# A nanobody against a Clostridiaceae HPt domain

A glycine, with no side chain to cover the backbone, sits amid the helical face that this nanobody (VHH) addresses. The target is an HPt domain-containing protein from Clostridiaceae, possibly just one domain of it. Structures and binding changes alike are computed, not measured.

Target: METVSCRYDIEGLAKDMEVDLTTISTLYSEYFLEMKENIYKSETLCAKEDYASLERIIHNIKGTSISLNIKDIYYTSLSLDNQLKNNKCEQATCGINTINELFNEAEKDIKEFFHQNGIEL

Starting nanobody: QVQLVESGGGLVRTGGSLRLSCAASGSLLSNNPVKWYRQAPGLQREWIATIFPNGKKRYASSVEGRFTGSRENEETVYLYLNNLEPEDTAVYYCEVFDIDTGKDYWGQGTQVTVSS

Predicted complex (target, then binder):
Amino acid sequence: METVSCRYDIEGLAKDMEVDLTTISTLYSEYFLEMKENIYKSETLCAKEDYASLERIIHNIKGTSISLNIKDIYYTSLSLDNQLKNNKCEQATCGINTINELFNEAEKDIKEFFHQNGIEL
Amino acid sequence: QVQLVESGGGLVRTGGSLRLSCAASGSLLSNNPVKWYRQAPGLQREWIATIFPNGKKRYASSVEGRFTGSRENEETVYLYLNNLEPEDTAVYYCEVFDIDTGKDYWGQGTQVTVSS
Repeated sequence: METVSCRYDIEGLAKDMEVDLTTISTLYSEYFLEMKENIYKSETLCAKEDYASLERIIHNIKGTSISLNIKDIYYTSLSLDNQLKNNKCEQATCGINTINELFNEAEKDIKEFFHQNGIEL
Repeated sequence: QVQLVESGGGLVRTGGSLRLSCAASGSLLSNNPVKWYRQAPGLQREWIATIFPNGKKRYASSVEGRFTGSRENEETVYLYLNNLEPEDTAVYYCEVFDIDTGKDYWGQGTQVTVSS
């Protein structure tokens, strides 16, 4: 009866993968846990100026985000990863902060979508 | 010129096992998520597994507990198919979306046939 508007095309992804909402919800639930860990690690590595390790974490965020159609985080992490690969690290804190803000909003929106479909994350 | 190549398919009895391989030269497999799909005759391609660069793995519920992905090396990813059933009969594909360039690569597939 109700329709739910979400900025991420979760239903399209589920259709393209031929999986139901329950299955795809477990992928998003695991993504939330991984993102919280990766953002914490990114902040720590940036503070230590360990940009080689930071680049590897940002690369992983890029891959997991596009795998779930979370395109705003994908494009932000792509931009940051390219900067890190080119030794342009002065924007790293800003980039990490942007990813964190986007993730907080994404988590909220995605959880609301699943809740309105009877699935609690 | 990078090419994904699946191998390891074949004919196996119900309850049997197979190991599929996805291979590509260079760092394409090591740098990107590697997805496995299968397509039974007359059906759409269905996602069954993703193996991420950091070693994390995700599975469709239809295969979880029976199928296991692993990375062998920079150029090879395996999918172990255990406890096979006739419903697992399909062409199995690996797919890689290059997360740096946006290019999408598909193999030509390897046939798995499970007989009763």

Numbering is sequential along each chain, with no antibody scheme. Initially, the nanobody's CDR1 and CDR3 lie around that glycine, target Gly63, while CDR2 reaches toward target Glu30 and Glu34. Framework Trp47 rests on target Met17, Val19 and Leu27. Each mutant is built on and compared with the working design, the best so far. Substitutions are always in the nanobody.

## Lys56Asn/Ile99His/Thr101Arg

Lys56Asn/Ile99His/Thr101Arg is predicted to impair binding severely. CDR2 Lys56 originally lies against target Glu34, and CDR3 Ile99 against target His59, Lys62 and Gly63, while Thr101 has no lasting partner. The mutant cannot be placed reliably, so contacts offer no explanation.

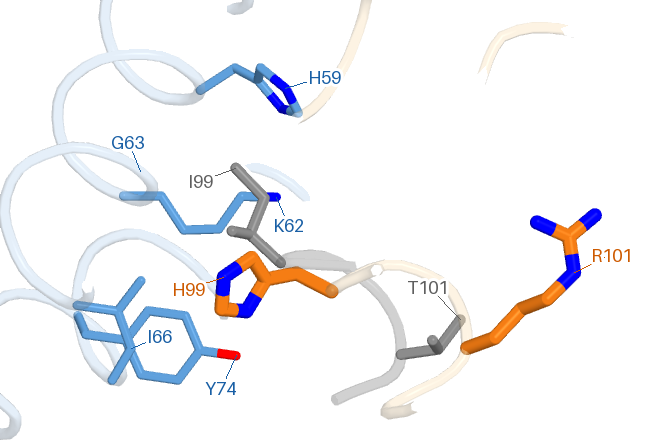
Ile99His and Thr101Arg overlaid on the earlier pose near target His59, Lys62 and Tyr74, with old side chains gray, new ones orange and target residues blue. Dashes in these pictures mark polar contacts in a single prediction; the text follows the consensus of the predictions, so the two can differ.

## Pro53Thr/Asn54Ser/Lys56Asn

Predicted binding improves with Pro53Thr/Asn54Ser/Lys56Asn, all in CDR2. Thr53 hydrogen-bonds to target Asn60, which proline only grazes, although Ser54 loosens its own contact there. Asn56 replaces lysine's packing against target Glu34 with a hydrogen bond. The new polar pairings plausibly explain the gain, and this becomes the working design.

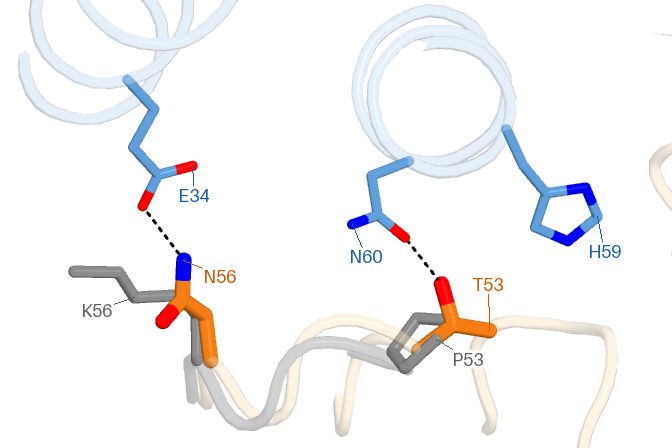
Lys56Asn and Pro53Thr beside target Glu34, His59 and Asn60.

## Asn31Gly/Phe52Met/Thr53Ile

Asn31Gly/Phe52Met/Thr53Ile is predicted to impair binding. CDR1 Gly31 keeps the backbone hydrogen bond to target His59, but Met52 touches only target Thr64, where phenylalanine also covers Ser67. Ile53, lacking a hydroxyl, merely rests against target Asn60. Either loss could matter.

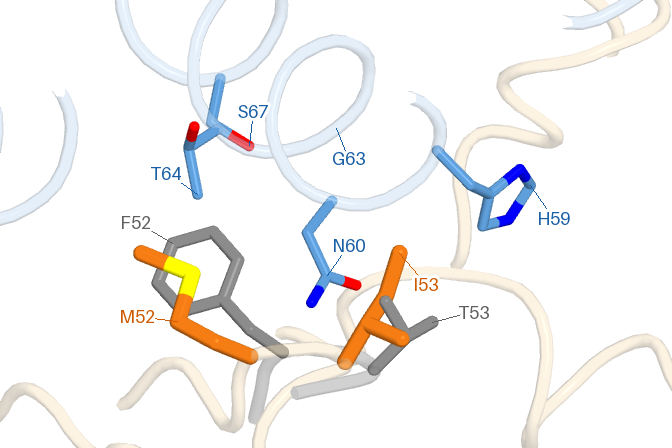
Phe52Met and Thr53Ile near target Asn60, Thr64 and Ser67.

## Asn31Ser/Pro33Val/Arg58Val/Ile99His

The model predicts improved binding for Asn31Ser/Pro33Val/Arg58Val/Ile99His, the next working design. The pose shifts. Ser31 loses the bond to target His59, and Val33 meets target Thr64 and Ser67 instead of Gly63. CDR2 Val58 gives up arginine's salt bridges to target Glu30 and Glu34 but packs against Thr26, Leu27 and Glu30. His99 settles against target Lys62, Ile66 and Tyr74.

Nanobody Thr50 and Phe52 also reach target Leu27, while Trp47 trades it for Thr23 and loses its backbone bond to Met17. Better nonpolar packing may outweigh the lost bonds, though no substitution can be credited alone.

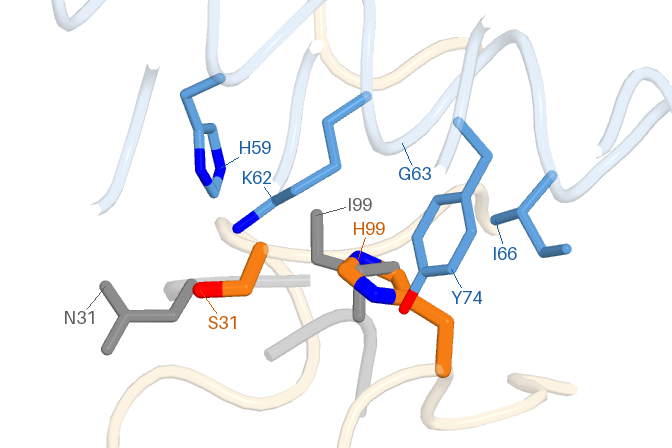
Ile99His and Asn31Ser near target His59, Lys62, Ile66 and Tyr74.

## Phe52Tyr/Thr53Met/Val58Met/His99Met

With Phe52Tyr/Thr53Met/Val58Met/His99Met, predicted binding is impaired. Tyr52 loses target Leu27 and Glu30, and Met53 cannot reproduce threonine's hydrogen bonds to target Asn60. Met58 keeps valine's partners, while Met99 exchanges packing on target Tyr74 for His59 and Gly63. The added greasy contacts apparently do not compensate.

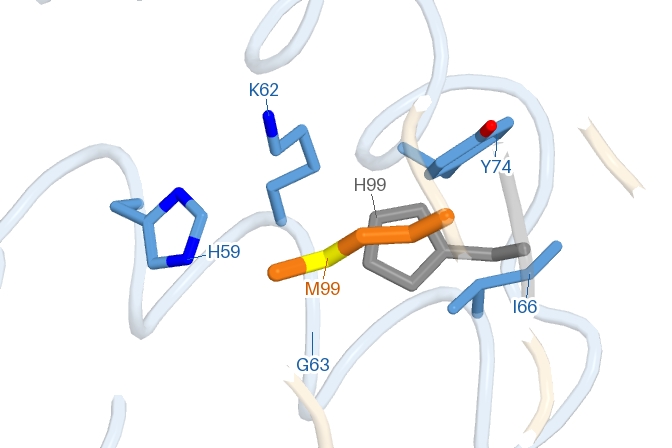
His99Met among target His59, Lys62, Gly63, Ile66 and Tyr74.

## Ser31Asp/Ser54Tyr

A large impairment in binding is predicted for Ser31Asp/Ser54Tyr. Asp31 makes fuller contact with target His59. However, Ser54 by now hydrogen-bonds to target Glu34, and tyrosine abandons that bond to lie against Asn60. Neighboring Thr53 also loses a bond to target Asn60, suggesting that the ring disturbs the loop's fit.

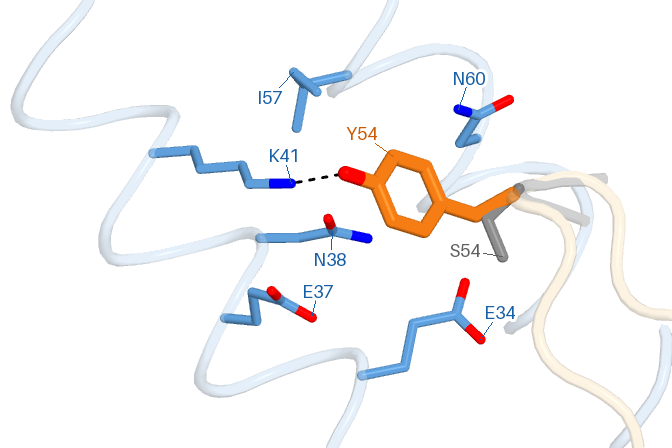
Ser54Tyr near target Glu34 and Asn60.

## Phe52Ile/Val58Met

Phe52Ile/Val58Met is expected to impair binding sharply. Both original side chains cover target Leu27 and Glu30, and the mutant has no dependable pose. Met58 fitted in an earlier mutant, so the missing ring at 52 is the likelier cause, though this is untested alone.

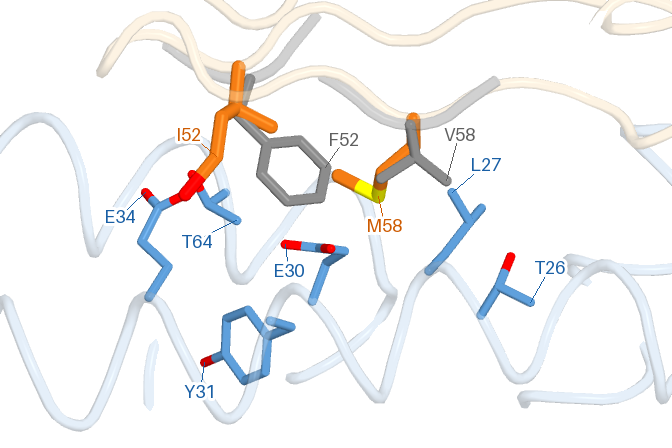
Phe52Ile and Val58Met near target Leu27, Glu30 and Thr64.

## Ser30Thr/Lys35Asp/Thr50Leu

Predicted binding is greatly impaired by Ser30Thr/Lys35Asp/Thr50Leu. In CDR1, Thr30 loses a faint contact with target His59, and Asp35 reverses a charge beside target Met17. Leu50 retains target Leu27, but nanobody Phe52 loses it, perhaps crowded out. These modest contact changes do not fully explain the drop.

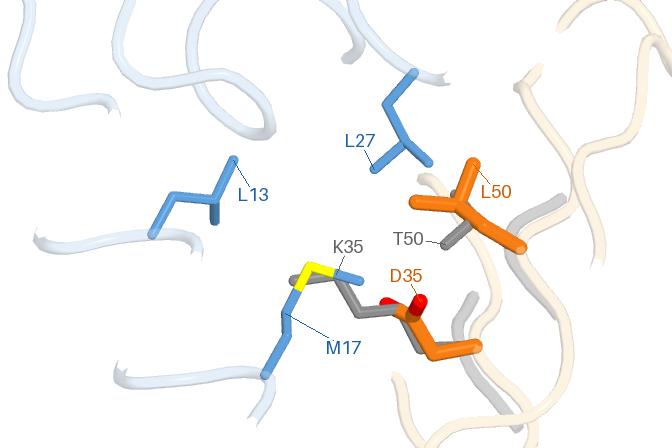
Thr50Leu and Lys35Asp near target Leu13, Met17 and Leu27.

## Ser31His/Phe52Gln/Val58Gln

For Ser31His/Phe52Gln/Val58Gln, the prediction is strongly impaired binding. His31 gains a backbone hydrogen bond to target His59, and Gln58 bonds to target Glu30. Yet Gln52 only brushes target Thr64 and Ser67. A flexible amide probably substitutes poorly for the ring spanning target Leu27, Glu30 and Thr64.

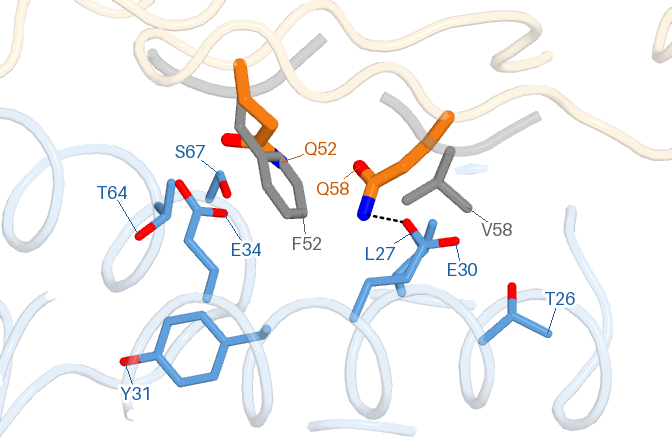
Phe52Gln and Val58Gln near target Leu27, Glu30, Thr64 and Ser67.

## Val33Ser/Thr50Ser/Thr53Arg/Asn56Gly

Val33Ser/Thr50Ser/Thr53Arg/Asn56Gly is predicted to impair binding heavily. It trims side chains that touch target Ser67, Leu27 and Glu34, and puts a long cation where Thr53 bonds to target Asn60. No trustworthy pose emerges to separate these effects.

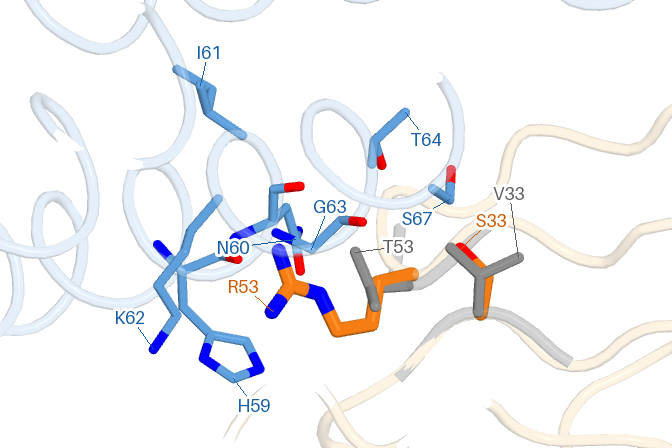
Thr53Arg and Val33Ser overlaid on the earlier pose near target Asn60, Thr64 and Ser67.

## Thr53Gln/His99Asp

The model expects Thr53Gln/His99Asp to impair binding. Asp99 forms a salt bridge with target Lys62 and bonds to the Gly63 backbone, but stops packing against Ile66 and Tyr74. Gln53, though polar, loses the hydrogen bonds to target Asn60, suggesting that threonine's short reach matters.

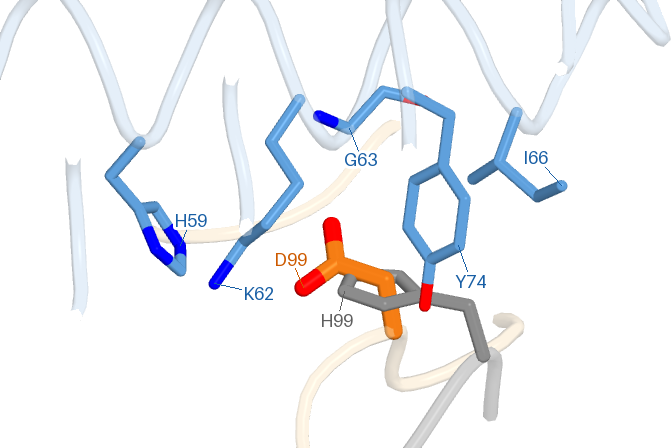
His99Asp near target Lys62, Gly63, Ile66 and Tyr74.

## Phe52Trp/Thr53Ile/Asn56His

Binding is predicted to be badly impaired by Phe52Trp/Thr53Ile/Asn56His. Trp52 picks up target Tyr31 and Glu34 but leaves Leu27, and His56 bonds to both Glu30 and Glu34. Ile53 again forfeits the bonds to target Asn60. Nanobody His99 slips off target Ile66 and Tyr74, so the disturbance seems to spread beyond CDR2.

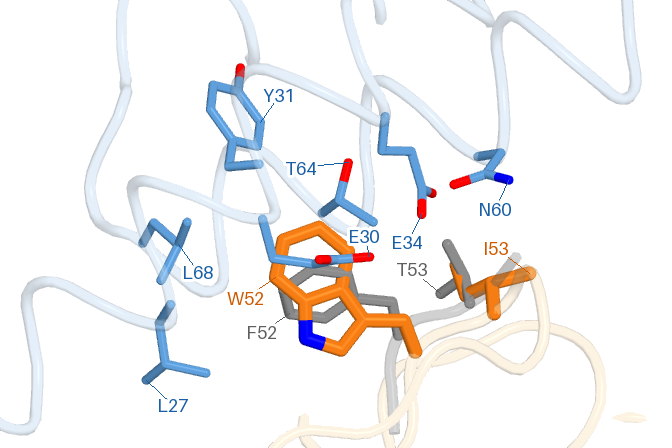
Phe52Trp and Thr53Ile near target Leu27, Tyr31, Glu34 and Asn60.

## Ser30Tyr/Asp100Glu

Ser30Tyr/Asp100Glu is predicted to improve binding. Where serine hardly reaches target His59, Tyr30 packs against it and adds a backbone hydrogen bond. CDR3 position 100 has no persistent contact before or after, making tyrosine the likelier contributor. Both substitutions enter the working design.

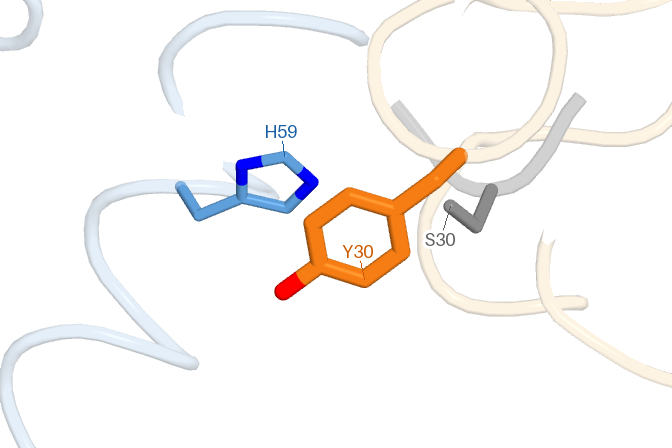
Ser30Tyr beside target His59.

## Phe52Tyr/Asn56His

Predicted binding is essentially unchanged by Phe52Tyr/Asn56His. Tyr52 preserves phenylalanine's packing and adds a hydrogen bond to the backbone of target Leu27. His56 bonds to target Glu30 but only packs against Glu34, whereas asparagine now bonds to both. Gain and loss may cancel, and the working design stays.

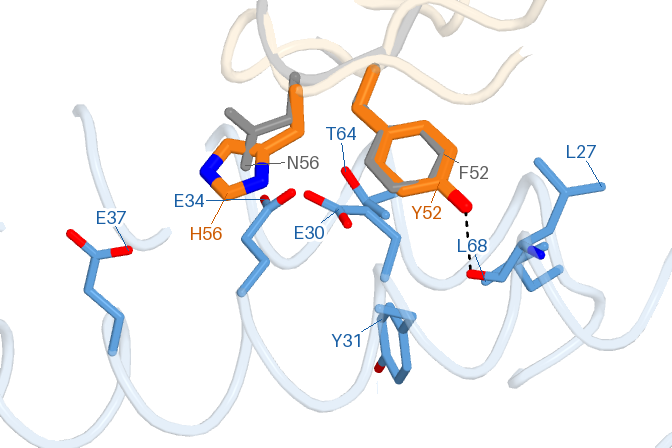
Phe52Tyr and Asn56His near target Leu27, Glu30, Glu34 and Thr64.

## Tyr30Lys/Phe52Ser/Thr53Tyr/Ser54Asn

The prediction for Tyr30Lys/Phe52Ser/Thr53Tyr/Ser54Asn is a major impairment of binding. It removes the rings on target His59 and Leu27, along with the small hydroxyl side chains bonding to target Asn60, Thr64 and Glu34. Without a credible pose, the contributions cannot be separated.

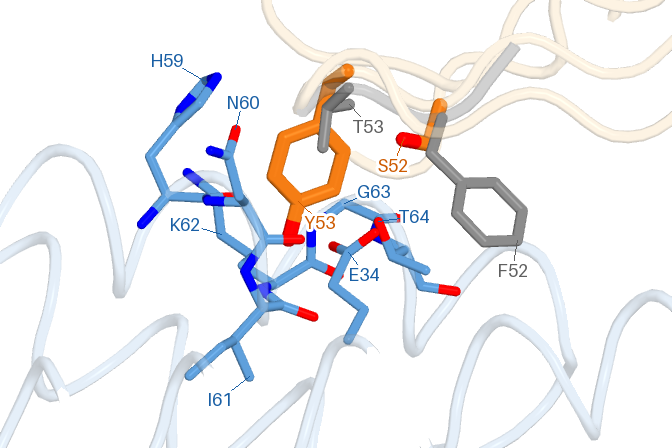
Thr53Tyr and Phe52Ser overlaid on the earlier pose near target Glu34, Asn60 and Thr64.

## Thr53Pro/Ser54Thr/His99Phe

Thr53Pro/Ser54Thr/His99Phe is predicted to impair binding drastically. Thr54 keeps the bond to target Glu34, but Pro53 cannot donate hydrogen bonds and loses those to target Asn60 and Thr64. Phe99 loses target Tyr74, and nanobody Tyr30 its bond to target His59. Together, these losses probably account for the decline.

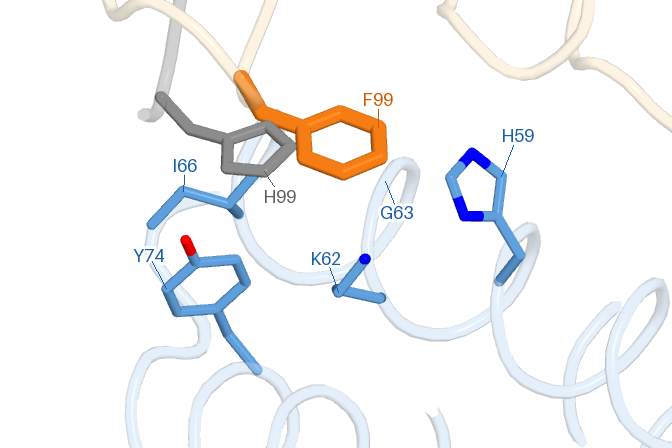
His99Phe near target Lys62, Gly63, Ile66 and Tyr74.

## What the target favors

The best design combines Pro53Thr/Asn54Ser/Lys56Asn, Asn31Ser/Pro33Val/Arg58Val/Ile99His and Ser30Tyr/Asp100Glu. It has a confidently modelled interface and is predicted to bind far better than the start.

Final nanobody: QVQLVESGGGLVRTGGSLRLSCAASGSLLYSNVVKWYRQAPGLQREWIATIFTSGNKVYASSVEGRFTGSRENEETVYLYLNNLEPEDTAVYYCEVFDHETGKDYWGQGTQVTVSS

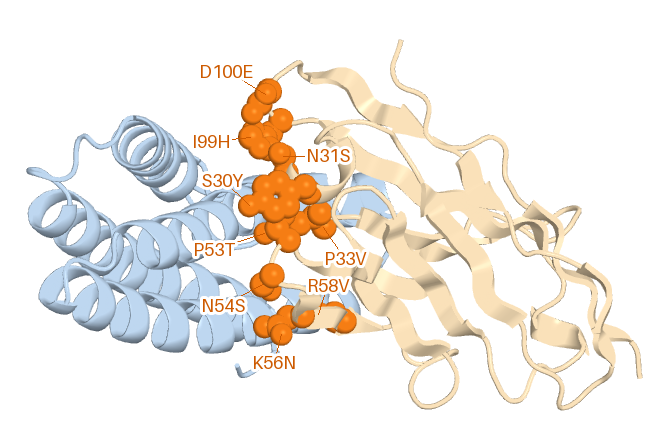
The final complex, with the target pale blue, the nanobody pale orange and side chains that differ from the start as orange spheres.

The predictions favor small polar side chains in CDR2: Thr53 bonding to target Asn60 and Thr64, Ser54 to Glu34, and Asn56 to Glu30 and Glu34. Beside them, nanobody Phe52, Thr50 and Val58 cover target Leu27, and Tyr52 with His56 is tolerated. Around this core, the model favors Tyr30 on target His59, Val33 on Ser67, Trp47 on Met17, Val19 and Thr23, and His99 against Lys62, Ile66 and Tyr74.

Because substitutions come in groups, the cautions are inferences. The predictions argue against replacing Thr53, putting a bulky ring at 54, or using nonaromatic residues or tryptophan at 52. They also disfavor adding a salt bridge or hydrogen bond at the expense of packing on target Leu27 or Tyr74.